The site on this bacterial DUF255 domain-containing protein combines aromatic and aliphatic side chains with helical acids and with loops rich in hydroxyl and basic groups. The problem for a nanobody was to cover the nonpolar surface without leaving nearby polar groups poorly partnered.

Target sequence: MKYIVLTLLLISSLWSVELGWSDDYEASLKVAQKENKNLYILITSSTCGWCKKFKNTTLQDKEVLKMLNEKYILVHLDRDIDDFPSWMKVKSVPRHYFVTAKGKEIFTFLGYWDSLDFKSFLGDVEEKIKQDIK

Starting nanobody sequence: QVQLVESGGGSVQPGESLRLSCQASGRLSDFFDVAWYRQAPGKQRELVARILDNGMTRYGDSAWGRFTISRDNTRNTVYLQMTSLNVEDTAVYYCNGMKDNEDNPDDPAEYWGRGTQVTVSS

Co-folded model of the target and the binder:
Amino acid sequence: MKYIVLTLLLISSLWSVELGWSDDYEASLKVAQKENKNLYILITSSTCGWCKKFKNTTLQDKEVLKMLNEKYILVHLDRDIDDFPSWMKVKSVPRHYFVTAKGKEIFTFLGYWDSLDFKSFLGDVEEKIKQDIK
Amino acid sequence: QVQLVESGGGSVQPGESLRLSCQASGRLSDFFDVAWYRQAPGKQRELVARILDNGMTRYGDSAWGRFTISRDNTRNTVYLQMTSLNVEDTAVYYCNGMKDNEDNPDDPAEYWGRGTQVTVSS
């Protein structure tokens, strides 16, 4: 147990651990069901400069992180390494998915977005969720 | 090869309305992001409005409440409806679009139109 925790910290990026980011889509669905939350899924690749920019700028914005952590189970998947459902047609990255706890797509969009754009898009996602419930 | 063509610019008086069109020469549905930018003489190019392929929008500060962006994939056109125009809206308006790059999926392709002039004379 103790060595597993230390190994994860040495292998995983610190922001991944600190943000509570999961790399397991199926396990995250179960957590989302238990907590009655939706999922935010960021899909990247190791060679994606725009992905790195998103991680190092927008995902360092404390208000963005607060908005994400309050509403979503946070998942990061590598396009080329990790497993994800076949209905996710991921080629171009960074790709953003918002998914219900039952695995149904709410919204998806592509690209690097700065904090102002991303917050605006989070607002639109929340409006879509409200409309779909009602 | 031209991918985005603006039209609908012209001269109008303050308070009037104008509708700009950005027509894609290929399929508009291939663009995940289409935006209008503008550049007035001596100023930096600034975002006016943006629309994603899923319908999400963002407006620049100068456009909020007065301008509306919309997307019609069947006509391959993105529209900018401008109302309550004033002299400070005088600029060249550019259509910008981002496509998936199938050959380089980590580097989306960016396209710019040639621009259309909007002049609001007092």
């Amino acid at each position: 147990m103790k060595y597993i925790v230390l190994t994860l910290l040495l292998i995983s990026s610190l922001w991944s651990v600190e943000l509570g980011w999961s790399d397991d889509y199926e396990a995250s669905l179960k957590v989302a069901q238990k907590e009655n939350k939706n999922l935010y899924i960021l899909i990247t690749s190791s060679t994606c400069g725009w992905c790195k920019k998103f991680k190092n700028t927008t995902l360092q914005d404390k208000e963005v992180l607060k908005m994400l952590n309050e509403k979503y189970i946070l998942v990061h998947l590598d396009r080329d390494i990790d497993d994800f459902p076949s209905w996710m047609k991921v080629k171009s990255v960074p790709r953003h998915y918002f998914v219900t706890a039952k695995g149904k797509e709410i919204f998806t969009f592509l690209g690097y977005w700065d904090s102002l754009d991303f917050k605006s898009f989070l607002g639109d996602v929340e409006e879509k969720i409200k409309q779909d419930i009602k | 090869q031209v991918q985005l063509v603006e039209s609908g610019g012209g001269s109008v008086q303050p308070g009037e309305s104008l509708r700009l069109s950005c027509q894609a020469s290929g399929r508009l549905s291939d663009f995940f992001d289409v935006a209008w930018y503008r550049q007035a003489p001596g100023k930096q190019r600034e975002l006016v409005a943006r629309i994603l392929d899923n319908g999400m929008t963002r407006y620049g500060d100068s456009a909020w409440g007065r301008f509306t962006i919309s997307r019609d994939n069947t006509r391959n056109t993105v529209y900018l409806q401008m109302t309550s125009l004033n002299v400070e809206d005088t600029a060249v308006y550019y259509c910008n679009g981002m496509k998936d790059n199938e050959d380089n999926p980590d580097d989306p392709a960016e396209y710019w139109g040639r621009g259309t002039q909007v002049t609001v004379s007092s």

All structures, and every gain, loss or lack of change, were computed rather than measured. Numbering is sequential along each chain. Each variant carried one nanobody substitution and was compared with the reference, the best design up to that point.

## Phe32Tyr

Phe32 in CDR1 lay against target Leu110. Replacing it with tyrosine left predicted binding essentially unchanged, and the starting design remained the reference. The new ring kept Leu110 and also reached target Gly111 and Trp113, but the wider contact brought no evident benefit.

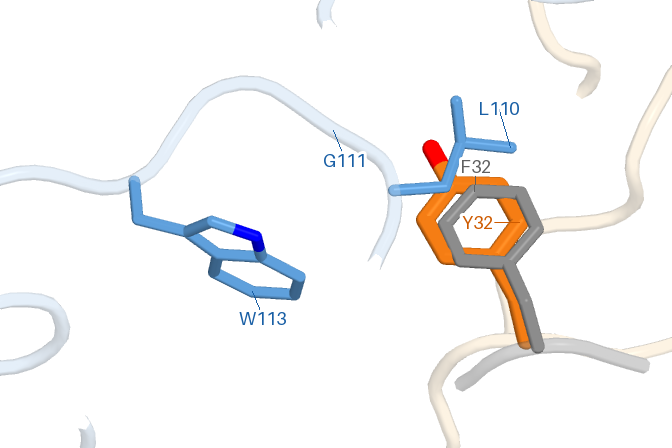
Phe32Tyr beside target Leu110, Gly111 and Trp113, with the old side chain gray, the new one orange and target residues blue. Here and below, any dashes link polar atoms that lie close in one sampled model; the text follows the consensus of the predictions, so the two can differ.

## Asn54Val

Asn54 in CDR2 touched target Phe107 and hydrogen-bonded to the backbone of target Thr108. The valine variant was predicted to bind worse and was dropped. It could not be placed reliably on the target. Valine's side chain cannot form hydrogen bonds, which may have cost the loop an anchor on that strand.

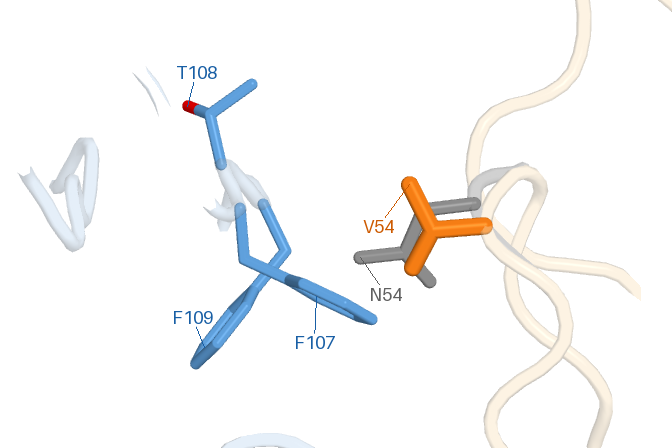
Asn54Val near target Phe107, Thr108 and Phe109.

## Asn104Asp

Asn104 in CDR3 had no persistent contact with the target. Aspartate made no appreciable difference to the prediction and was not kept. It found no steady partner either, so the added charge probably lay outside the interface.

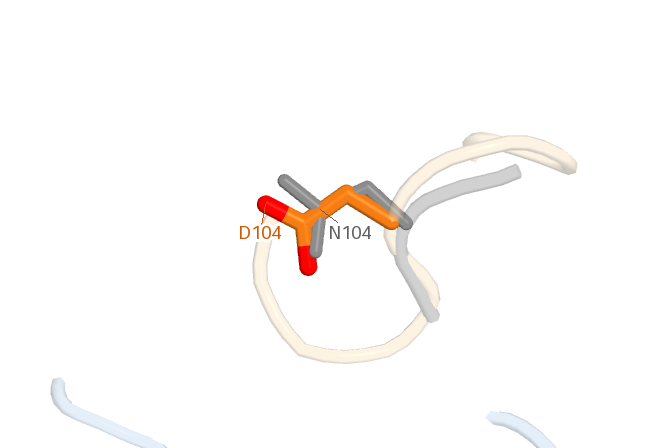
Asn104Asp, with no target residue close enough to be drawn.

## Arg50Thr

Arg50 in CDR2 rested on target Trp113. Substituting threonine gave a predicted loss, and arginine stayed. The variant's binding geometry was uncertain. A long, cationic side chain can lie along an indole ring, and threonine was probably too short to do the same.

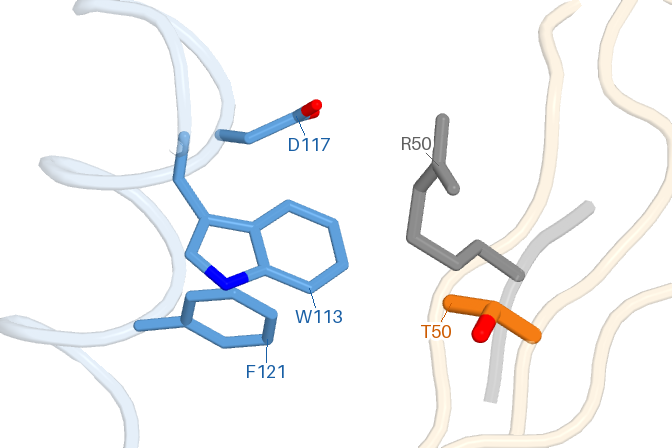
Arg50Thr with target Trp113, Asp117 and Phe121.

## Thr57Ala

Thr57 in CDR2 only grazed target Ser120, Phe121 and Asp124. With alanine, the nanobody was predicted to bind worse, so the reference stood. No dependable arrangement of the complex emerged. Such light contacts do not explain the loss, although the branched threonine may have supported the local backbone shape.

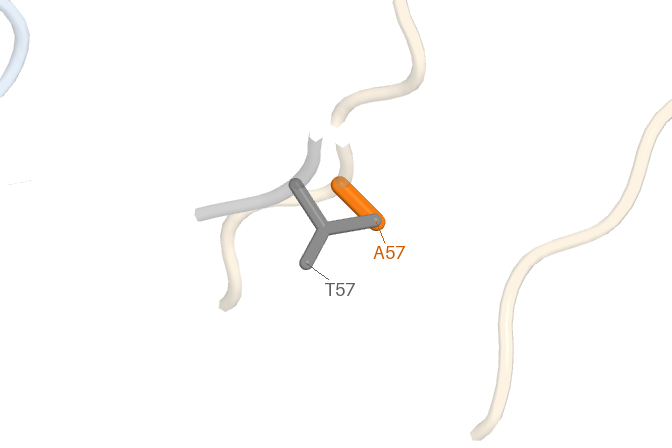
Thr57Ala, with no target residue within drawing range.

## Asp33Ala

Asp33 in CDR1 sat against target Trp113. Trimming it to alanine produced a predicted gain, and this variant became the reference. Ala33 kept the tryptophan contact, while the backbone of nanobody Pro105 gained a hydrogen bond to target Ser92. A methyl group likely suited the ring better than a carboxylate, which is costly to shield from water.

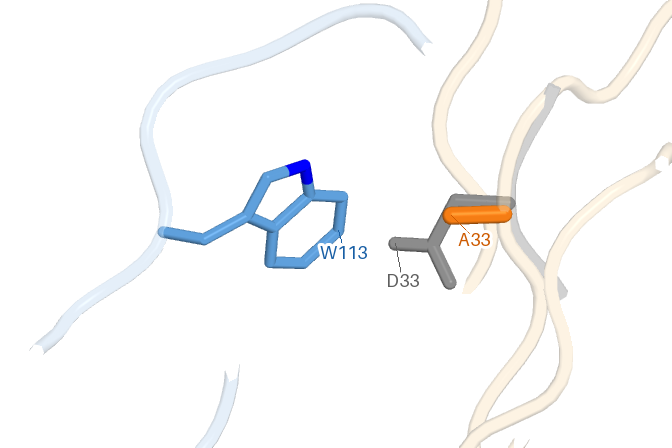
Asp33Ala next to target Trp113.

## Asp106Arg

Asp106 in CDR3 hydrogen-bonded to target Ser45 and Thr47, touched Cys48 and formed a salt bridge with Arg79. Reversing its charge with arginine caused a large predicted loss, and the substitution was discarded. The model offered no trustworthy placement. Repulsion from target Arg79, crowding by the longer side chain, or both could account for this.

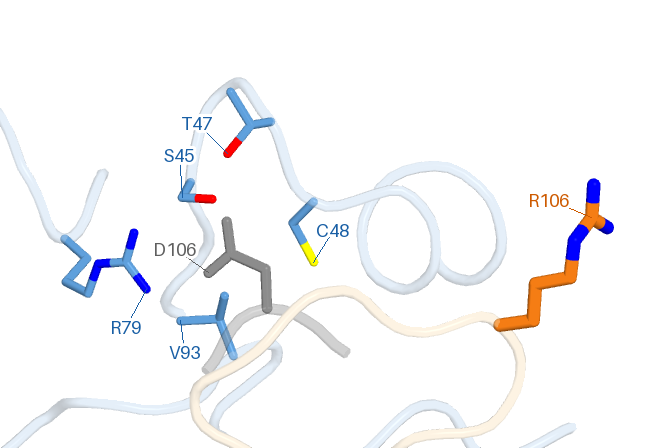
Asp106Arg laid onto the earlier design's pose, with target Ser45, Thr47, Cys48, Arg79 and Val93.

## Pro105Ser

Pro105 in CDR3 lay on target Ser92, and its backbone hydrogen-bonded to that residue and to the backbone of target Val93. The serine variant was predicted to bind far worse, so proline was retained.

Ser105 held only the bond to Ser92. Nanobody Asp100 and Asn101 made new bonds to Ser92, and Asp100 paired with target Arg95. However, nanobody Phe32 left target Trp113, and nanobody Thr57 lost backbone bonds to target Ser120 and Asp124. The proline ring probably held CDR3 in a shape that let the rest of the interface seat well.

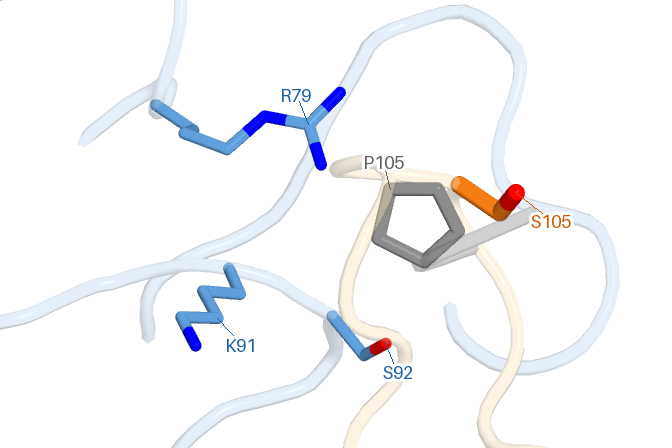
Pro105Ser near target Arg79, Lys91 and Ser92.

## Met56Arg

Met56 in CDR2 contacted target Phe107, Phe109, Phe121, Asp124 and Val125. Arginine here led to a large predicted loss and was not carried forward. How this variant would dock remained unresolved. Despite the nearby aspartate, the surroundings were mostly nonpolar and likely a poor home for a charge.

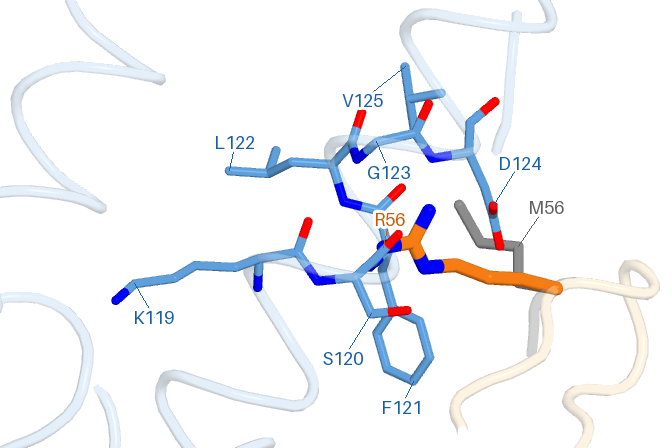
Met56Arg laid onto the earlier design's pose, beside the target segment from Lys119 to Val125.

## Met56Phe

Met56, still lying among the target's phenylalanines, Asp124 and Val125, was next changed to phenylalanine. This variant was predicted to bind better and took over as the reference, with Ala33 retained. Phe56 kept the methionine's partners and reached target Lys128, although nanobody Asn54 lost touch with target Phe107. A rigid, hydrophobic ring plausibly fitted this aromatic cluster more fully.

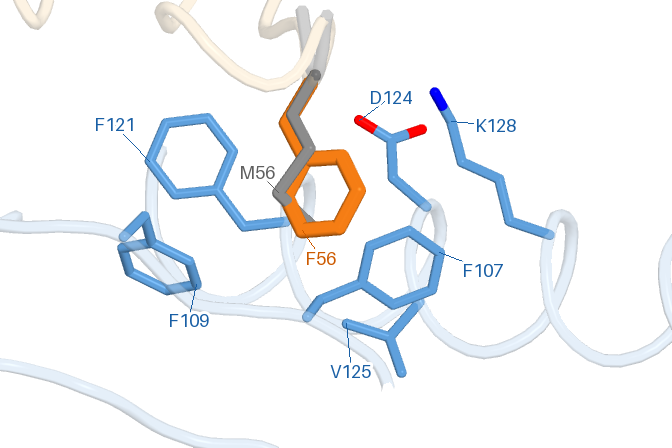
Met56Phe among target Phe107, Phe109, Phe121, Asp124, Val125 and Lys128.

## Asp100Glu

Asp100 in CDR3 hydrogen-bonded to target Ser92 and touched Leu110. Lengthening it to glutamate yielded a predicted gain, and Glu100 joined Ala33 and Phe56 in the reference. It preserved both interactions, packed against Ser92 and formed a salt bridge with target Lys89. The extra methylene apparently brought the carboxylate within reach of the lysine.

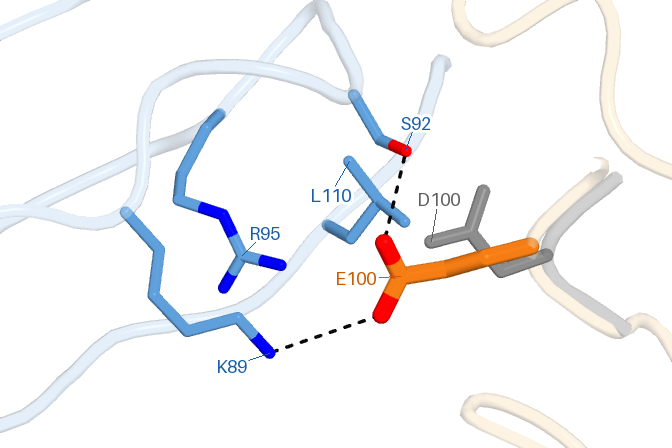
Asp100Glu with target Lys89, Ser92, Arg95 and Leu110.

## Asp106Gln

Asp106 still engaged target Ser45, Thr47, Cys48 and Arg79. Glutamine was predicted to bind about equally well, leaving the reference in place. Gln106 kept Ser45 and Cys48 but gave up the Thr47 bond and the Arg79 salt bridge. Nanobody Pro105 lost its bond to target Val93, while nanobody Arg58 paired with target Asp114. The original salt bridge thus seemed dispensable, or its loss was offset.

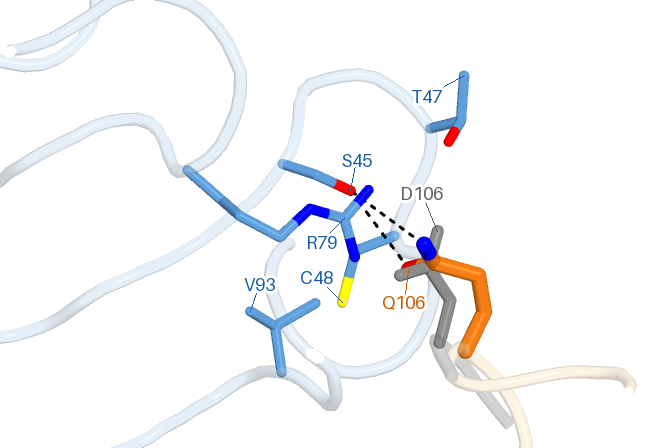
Asp106Gln with target Ser45, Thr47, Cys48, Arg79 and Val93.

## Phe32Arg

Phe32 now lay against both Leu110 and Trp113 of the target. A large predicted loss followed its replacement by arginine, and phenylalanine stayed.

Arg32 ended up near the like charge of target Arg95, and the nanobody shifted. Its Leu52 moved from target Phe109 and Trp113 to Phe107, its Asn54 lost the bond to target Thr108, and its Arg50 picked up target Ser120 and Phe121. Since tyrosine had been tolerated, repulsion and the missing aromatic ring were the likely causes.

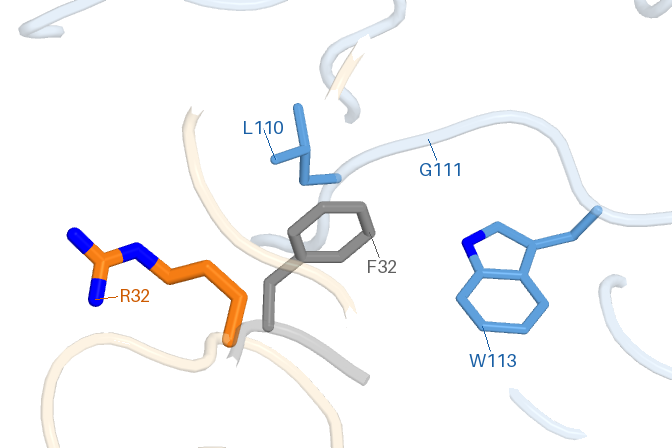
Phe32Arg beside target Leu110, Gly111 and Trp113.

## Pro105Ser with Phe56 and Glu100

In the current reference, Pro105 rested on target Lys91 and Ser92 and made a backbone hydrogen bond with Val93. Serine in this background gave a predicted loss, milder than before, and was set aside. Ser105 merely brushed Ser92. New contacts from nanobody Arg58 to target Asp114 and from nanobody Asp106 to target Val93 did not compensate, again suggesting that proline shaped the loop.

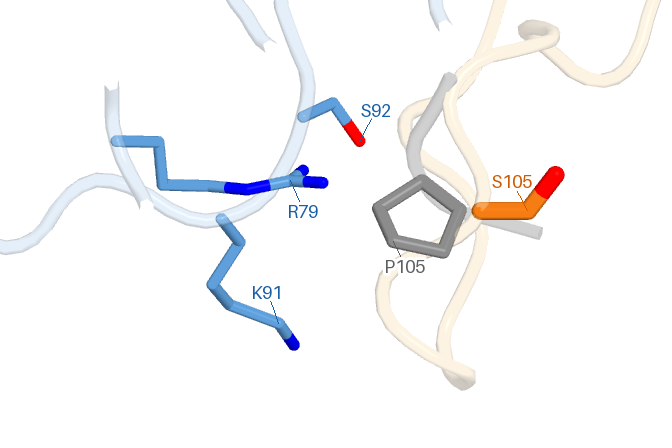
Pro105Ser in the later background, near target Arg79, Lys91 and Ser92.

## Asp106Ser

Asp106, with its polar bonds to target Ser45, Thr47 and Arg79 and its contact with Cys48, was shortened to serine. The predicted effect was neutral, and the reference was kept. Of those partners Ser106 retained only Cys48, while nanobody Glu102 gained a salt bridge with target Lys91. As with glutamine, the aspartate's bonds appeared replaceable, perhaps because water or new pairings made up for them.

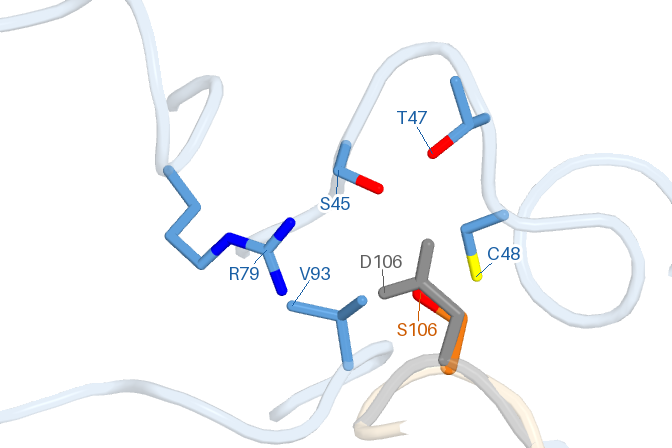
Asp106Ser with target Ser45, Thr47, Cys48, Arg79 and Val93.

## The final design and what the site favored

The best design combined Asp33Ala, Met56Phe and Asp100Glu. It was predicted to bind far better than the starting nanobody, with a confidently modelled interface.

Final sequence: QVQLVESGGGSVQPGESLRLSCQASGRLSDFFAVAWYRQAPGKQRELVARILDNGFTRYGDSAWGRFTISRDNTRNTVYLQMTSLNVEDTAVYYCNGMKENEDNPDDPAEYWGRGTQVTVSS

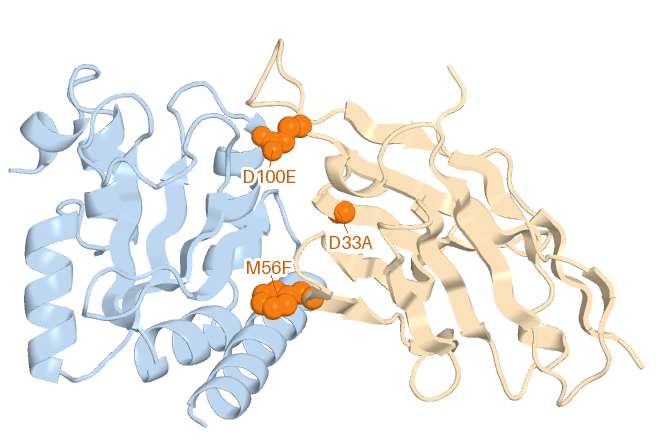
The final complex, with the target pale blue, the nanobody pale orange and side chains that differ from the start as orange spheres.

The predictions favored a hydrophobic center built on an aromatic residue at nanobody position 56, facing target Phe107, Phe109 and Phe121, with the untested Leu52 alongside. Around target Leu110 and Trp113, they favored an aromatic ring at 32, a small nonpolar group at 33 and the long Arg50, which finally also paired with target Asp117. Asn54, bonded to the target backbone, and Thr57 were both preferred to their nonpolar replacements.

In CDR3, the predictions favored proline at 105 and an acid at 100 long enough to reach target Lys89. Position 106 accepted aspartate or neutral polar residues, and 104 accepted asparagine or aspartate. The clearest things to avoid were serine in place of Pro105 and arginine at 32, 56 or 106, where it would face nonpolar surface or the target's own positive charges.